Target, an HPt domain-containing protein from Gammaproteobacteria bacterium RIFCSPLOWO2_02_FULL_56_15: MSNSKIPVTIDIDLEDLIPGFLTNRGKDLGTLRNALECSDFPVMQSIGHSLKGVGGGYGFDRMSEIGAAIENAARIKNVEQLKELIENYSDYLTRVEVRFE

Starting binder, a nanobody: QVQLVESGGGLVQAGDSLTLSCAASGRSLSRFDRGWFRQHPGKEREFVASINSSGSSTYYADSVKGRFTISRDDVKNMVYLQMNSLKPEDTAVYYCAAILAPIGITNADEYDYWGQGTQVTVSS

A model of the two together, with the target as the first chain:
């Protein structure tokens, strides 16, 4: 069932950064949706690039994969793929569950 | 808690050189990319330079390419900005920052740790 959580284990030393990180990721979703409506492919490409980088750096590997896919889809202006990817990103954010160790 | 402290700012003449330093404490930042931003009066912070965690890749704003050099010393937990051929347009408050991402990120809102800033003033 699609309501399962996606665990992400993060070093406890980074705990103080996670709320701000996730807040920025929610803002990215809003910006992506607006950019899609406006056919602003450069903005979507830029956000995809950022998600790839910060997702990978913080250990959110699925986020990094989604970001890379958005960057590529925006580069080639594949609107149908972008619609799907942005919804995948939204679903991911709803399901991610951060654990610290 | 992590603290970044810039030093080395001051008043210089156009054409002069300055070296800014950024001391980090509270944790090792060896896995972080380190960067420098600057803020002109009444404007948003703008990207100046960054260096990745291994030191193998550097990125520069076009306005400073060829004149500024970023470097890092992870043993001392330091990052540096060597500024040569300074212009009045380089006058700004300079901030060091750190982000946990291995690809050159220029958006200030993504950076996790920030210093308080050091003033650089270049007179003509």
């Amino acid at each position: 069932m699609s309501n399962s959580k996606i665990p992400v284990t993060i070093d406890i030393d980074l705990e103080d950064l996670i709320p701000g990180f996730l807040t920025n990721r929610g803002k990215d979703l809003g910006t992506l949706r607006n950019a899609l409506e406006c056919s602003d492919f450069p903005v979507m490409q830029s956000i995809g690039h950022s998600l790839k980088g910060v997702g990978g750096g913080y250990g959110f590997d699925r986020m990094s994969e989604i970001g890379a896919a958005i960057e590529n889809a925006a580069r080639i202006k594949n609107v149908e793929q972008l619609k799907e990817l942005i919804e995948n990103y939204s679903d991911y954010l709803t399901r991610v569950e951060v654990r610290f160790e | 808690q992590v603290q970044l402290v810039e030093s080395g700012g001051g008043l210089v003449q156009a054409g002069d050189s300055l070296t800014l330093s950024c001391a980090a404490s509270g944790r090792s930042l060896s896995r972080f990319d380190r960067g420098w931003f600057r803020q002109h009066p009444g404007k948003e912070r703008e990207f100046v330079a960054s260096i990745n965690s291994s030191g193998s890749s550097t990125y520069y704003a076009d306005s400073v390419k060829g004149r500024f050099t970023i470097s890092r010393d992870d043993v001392k937990n330091m990052v540096y900005l060597q500024m040569n051929s300074l212009k009045p347009e380089d006058t700004a408050v300079y901030y060091c920052a750190a982000i946990l991402a291995p690809i050159g990120i220029t958006n200030a809102d993504e950076y996790d740790y920030w210093g308080q800033g050091t003033q650089v003033t270049v007179s003509s």

The site is mostly helical, with hydrophobic target residues (L14, L17, V54, Y58), glycines (G53, G57) and polar or charged groups (D11, D13, N24, R25, H49, S50). The nanobody meets it with its CDR1 and CDR3 loops. Residues are numbered sequentially along each chain, and every substitution is in the binder. Nothing here is measured in a lab: the structures and the effects are all computed.

## Mutant 1

What does I105→S in CDR3 do to the starting design?

Result: Predicted binding is unchanged. Isoleucine rests against target S50, while the smaller, polar serine finds no lasting partner. Elsewhere, binder Y113 gains a hydrogen bond to target D16, and binder D109 loses one to target N24. The isoleucine seems dispensable, but the starting design stays.

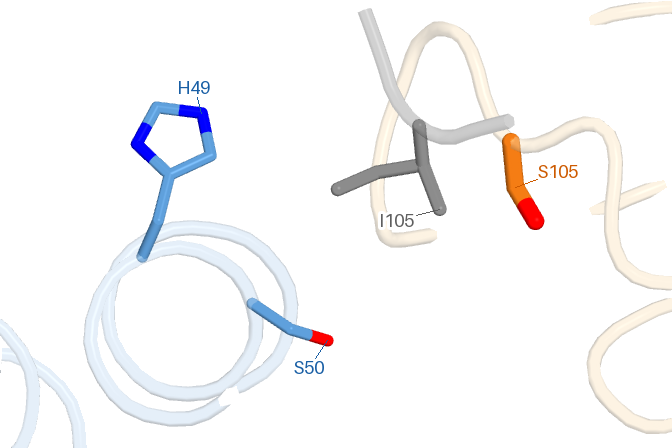
I105→S near target H49 and S50, with the old side chain gray, the new one orange and target residues blue. Only one of the repeated predictions is pictured each time, with dashes for its possible hydrogen bonds; the description keeps to bonds found in a majority of the models.

## Mutant 2

How does D33→T in CDR1 compare with the starting design?

Result: It is predicted to be advantageous, and becomes the best design so far. Neither residue keeps contact with the target, though the backbone of binder G104 gains a hydrogen bond to target H49. The benefit is presumably indirect, perhaps through loop shape.

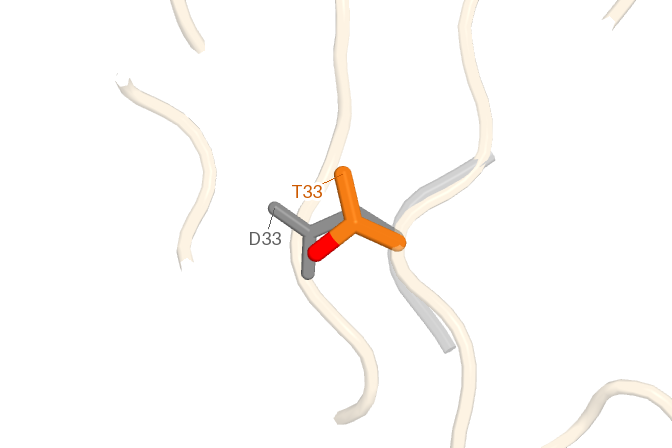
D33→T, with no target residue close enough to draw.

## Mutant 3

What follows from shortening an acidic CDR3 side chain with E110→D?

Result: The substitution is predicted to be tolerated, and is not kept. Both residues form a salt bridge with target R25 and sit near the like charge of target D28. Aspartate adds a hydrogen bond to target S50, but the mix of attraction and repulsion remains.

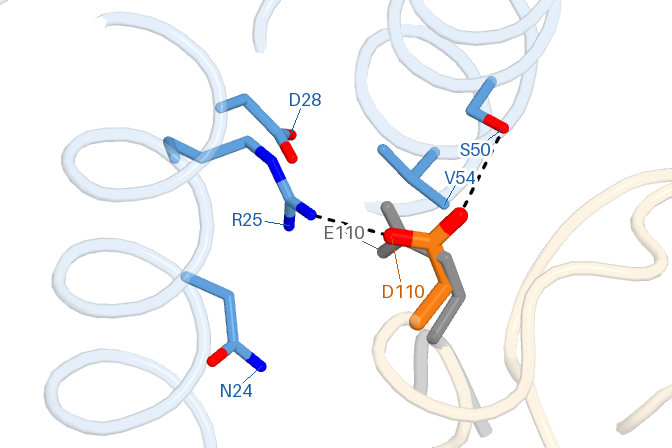
E110→D among target N24, R25, D28, S50 and V54.

## Mutant 4

Does removing a CDR3 charge with D109→S matter?

Result: Predicted affinity holds steady, so D109 stays. Either residue hydrogen-bonds to target N24 through its backbone, which may explain why the side chain matters little here. The bond from binder G104 to target H49 disappears without evident cost.

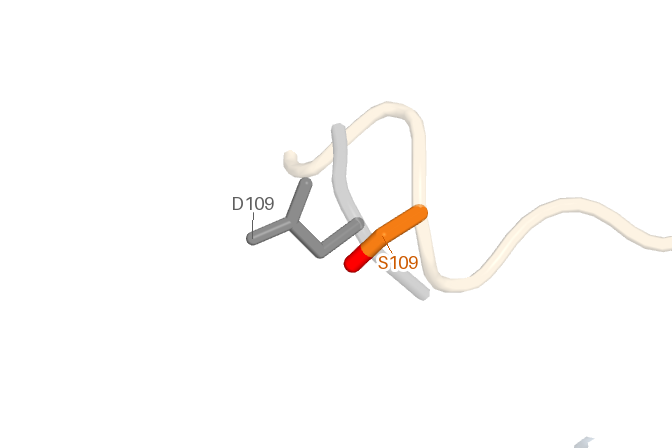
D109→S, with no target residue within drawing range.

## Mutant 5

What happens when E110→G removes this CDR3 side chain?

Result: Predicted binding is greatly improved, and this is the new best design so far. Glycine gives up the salt bridge to target R25, escapes the repulsion from target D28 and only grazes target S50 and V54.

The interface also rearranges. Binder R27 and R31 gain salt bridges to target D13, and R27 settles against target L17. Binder D112 and Y113 lose their packing on L17, and D112 its hydrogen bond to target Y58. Removing the side chain probably lets the nanobody seat itself better.

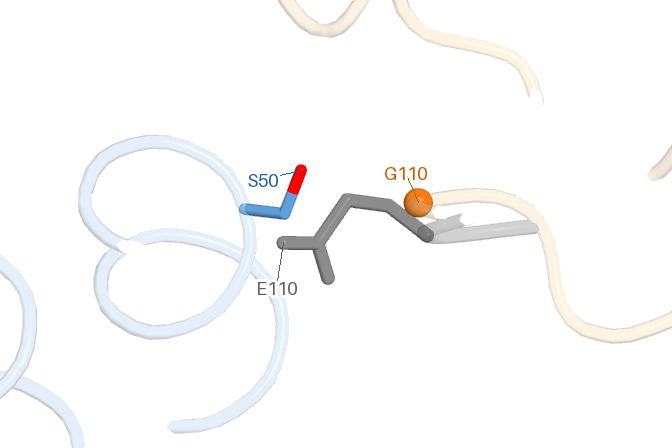
E110→G near target S50, with the old binder laid onto the new pose.

## Mutant 6

How does the design respond to Y113→F in CDR3?

Result: The predicted effect is positive, and F113 is carried forward. Tyrosine only brushes target L17 and Y58, whereas phenylalanine packs against L17. Without its hydroxyl, the ring plausibly suits this hydrophobic spot better. Binder I105 and D112 also gain packing on target H49 and N24 respectively, and binder N107 hydrogen-bonds to the backbone of target S46.

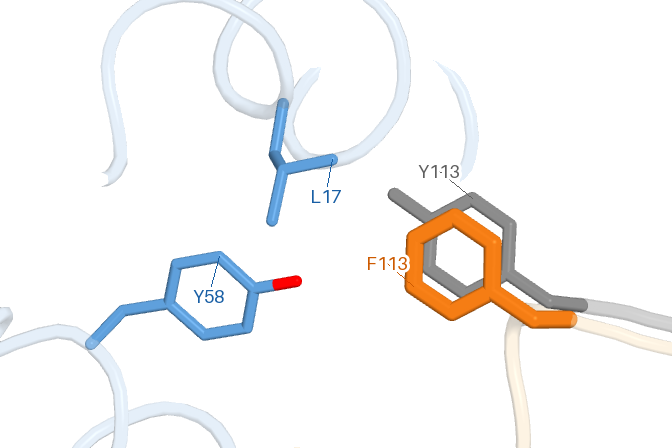
Y113→F beside target L17 and Y58.

## Mutant 7

What is the effect of R31→G in CDR1?

Result: Predicted affinity decreases sharply, so R31 stays. Arginine forms a salt bridge with target D11, which glycine has neither the charge nor the reach to replace. The bond from binder N107 to target S46 also goes. The charge pair likely anchors CDR1.

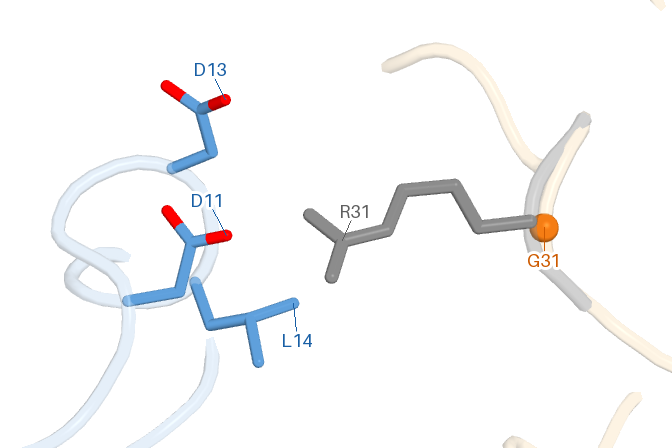
R31→G near target D11, D13 and L14.

## Mutant 8

How does an aromatic ring fare in CDR3 with L100→F?

Result: The mutant is less likely to bind, by the model, and is set aside. Leucine and phenylalanine both lie against target L14, G57 and Y58, so the contacts alone do not explain the drop. The larger, rigid ring may fit less comfortably.

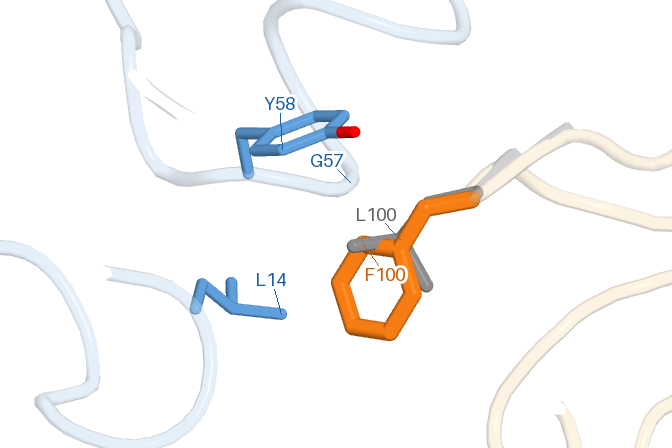
L100→F against target L14, G57 and Y58.

## Mutant 9

What about F32→M in CDR1?

Result: Predicted binding is about the same, and F32 is retained. Phenylalanine packs against target L17, which the flexible methionine hardly reaches. Binder I105, N107 and D112 also lose contacts with target H49, S46 and N24 respectively, so none of these appears essential.

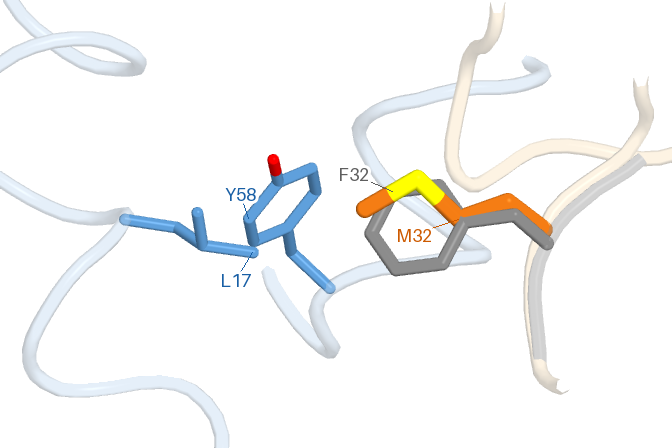
F32→M near target L17 and Y58.

## Mutant 10

What do D109→N and G110→L do together in CDR3?

Result: The pair is predicted to be severely damaging, and is dropped. Beforehand, binder D109 hydrogen-bonds to target S46, and G110 lies just beside target S50 and V54. The mutant cannot be placed reliably, so its contacts are unknown. Leucine may crowd the space that glycine leaves, but the two effects cannot be separated.

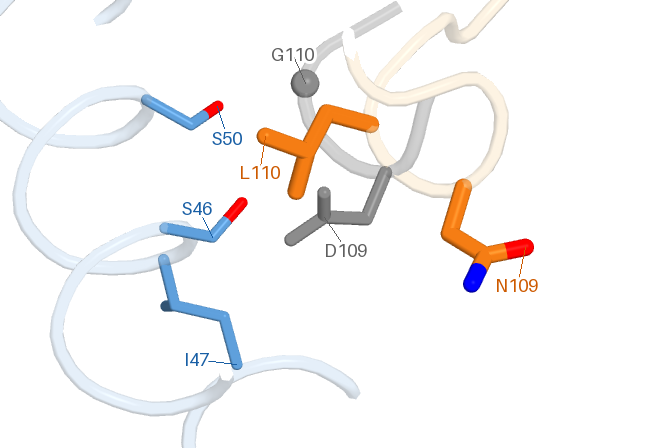
G110→L with D109→N, near target S46, I47 and S50.

## Mutant 11

How does F32→L in CDR1 compare with the best design so far?

Result: Predicted binding is greatly reduced, and F32 stays. Phenylalanine lies against target L17, but with leucine the model finds no dependable binding arrangement. Methionine is tolerated while hardly touching L17, so losing that contact is an insufficient explanation. Leucine's branched shape might disturb the loop.

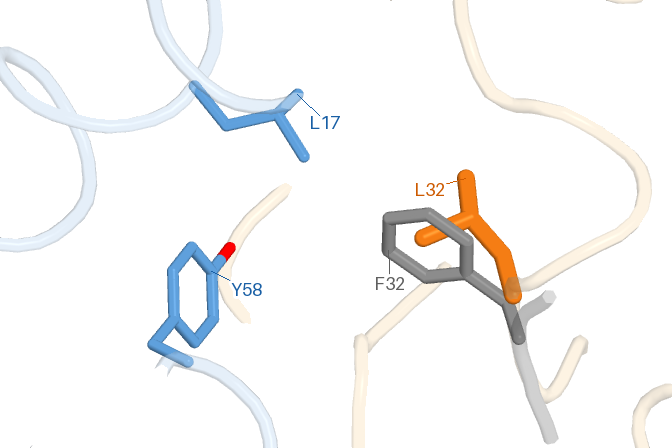
F32→L near target L17 and Y58.

## Mutant 12

What comes of combining L100→A and Y111→W in CDR3?

Result: The predicted effect is strongly negative, and neither is kept. Binder L100 covers target L14, G57 and Y58, while Y111 has no stable target contact. The mutant's placement is uncertain. Alanine may leave the hydrophobic patch uncovered, though the bulkier tryptophan could also be responsible.

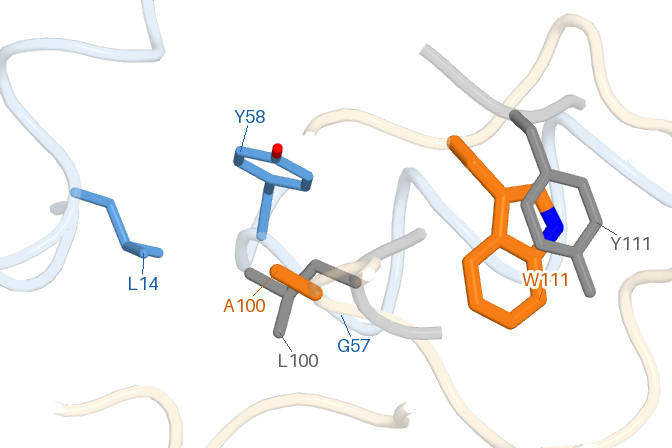
L100→A with Y111→W, near target L14, G57 and Y58.

## Mutant 13

How do A101→S and I105→H act together in CDR3?

Result: Predicted affinity increases greatly, making this the best design so far. Alanine rests on target G53 and V54. Serine stays against G53 and hydrogen-bonds to its backbone, which glycine leaves accessible to a small polar group. Histidine packs against target H49, as isoleucine does.

Binder I103 gains packing on target H49, K52 and G53, while binder F32 and N107 lose contacts with target L17 and S46 respectively. The new hydrogen bond and closer loop packing plausibly help, but neither substitution can be credited alone.

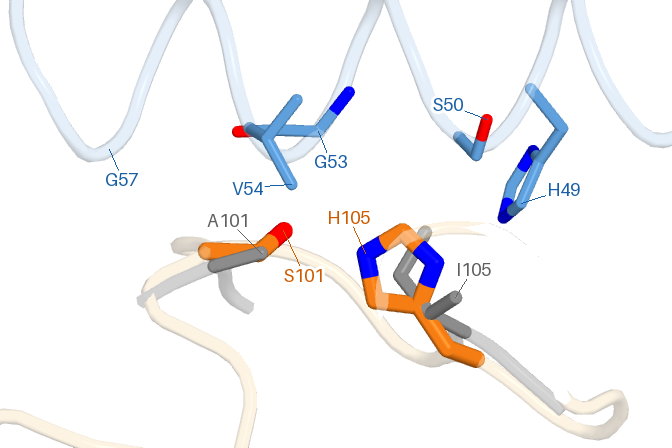
A101→S and I105→H among target H49, S50, G53, V54 and G57.

## Mutant 14

What does G110→F in CDR3 do?

Result: The mutant is much less likely to bind, by the model, so G110 stays. Glycine skims target R25, S50 and V54. Phenylalanine packs against target I47 and S50, and binder H105 also reaches S50. However, binder R27 loses its salt bridge to target D13, and binder D109 and D112 lose hydrogen bonds to target S46 and N24. The ring probably acts as a wedge, gaining local contact at the expense of overall fit.

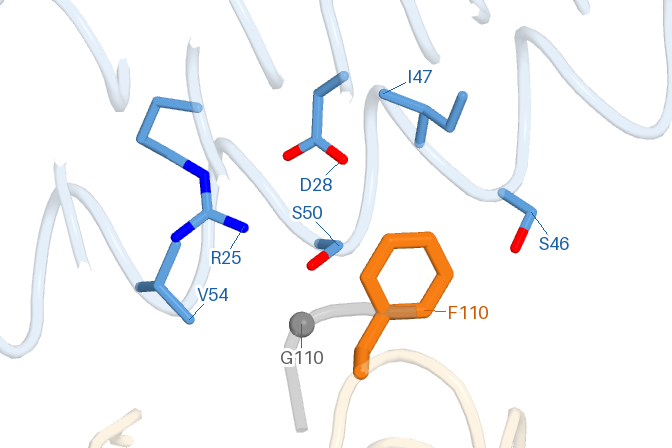
G110→F among target R25, D28, S46, I47, S50 and V54.

## Mutant 15

How does a hydrophobic side chain fare in CDR1 with R31→L?

Result: It is predicted to be highly damaging, and is discarded. Arginine here bridges to both target D11 and D13, while leucine makes no lasting contact. Together with the glycine mutant, this suggests that the acidic patch needs a long, positively charged partner.

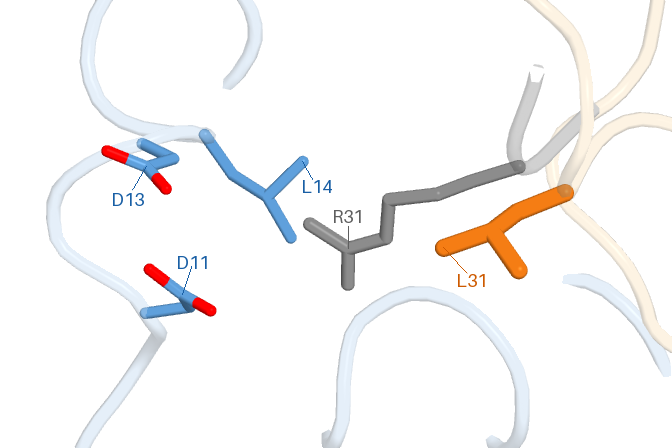
R31→L near target D11, D13 and L14.

## Mutant 16

What follows from F32→T in CDR1 with G104→S in CDR3?

Result: Predicted binding is much reduced, and both are left out. In the best design so far, binder F32 lightly touches target L17 and Y58, and the backbone of binder G104 hydrogen-bonds to target H49. The mutant yields no trustworthy arrangement. Either substitution could distort its loop, and the cause remains unresolved.

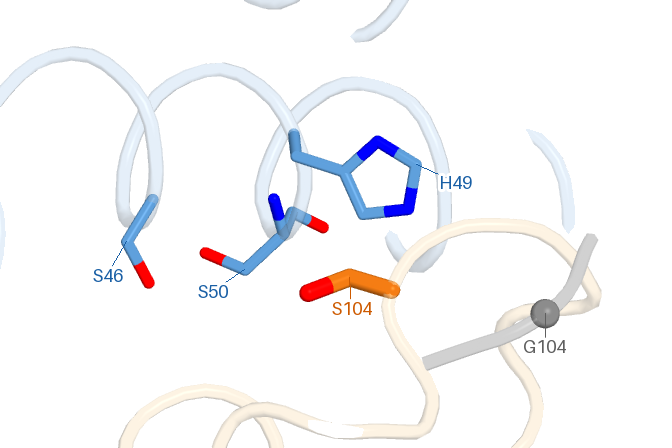
G104→S near target S46, H49 and S50, with the mutant laid onto the earlier design's pose.

## The final design

The overall best is mutant 13, carrying D33→T, A101→S, I105→H, E110→G and Y113→F. Its interface is modelled with confidence, and its predicted binding is far better than that of the starting design.

Final sequence: QVQLVESGGGLVQAGDSLTLSCAASGRSLSRFTRGWFRQHPGKEREFVASINSSGSSTYYADSVKGRFTISRDDVKNMVYLQMNSLKPEDTAVYYCAAILSPIGHTNADGYDFWGQGTQVTVSS

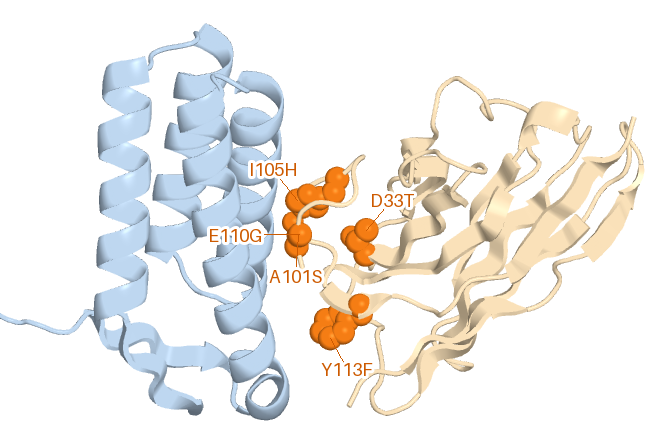
The final complex, with the target pale blue, the binder pale orange and side chains that differ from the start as orange spheres.

## What this target wants

The predictions favor positive charge facing the target's acidic patch. Binder R31 pairs with target D11 and D13, and binder R27, never varied, pairs with D13 and D16. On the hydrophobic surface they favor leucine at binder position 100, against target L14, G57 and Y58, and phenylalanine at 113, against target L17.

Along the target helix bearing H49 and G53, they favor a close-lying CDR3, with S101 and H105 introduced as a pair, I103 packing and G104 bonding through its backbone. Glycine is preferred at binder position 110, even at the price of a salt bridge, and threonine over aspartate at 33, away from the interface.

The predictions argue against bulk or negative charge at binder position 110, an uncharged replacement for R31, phenylalanine at 100 and leucine at 32.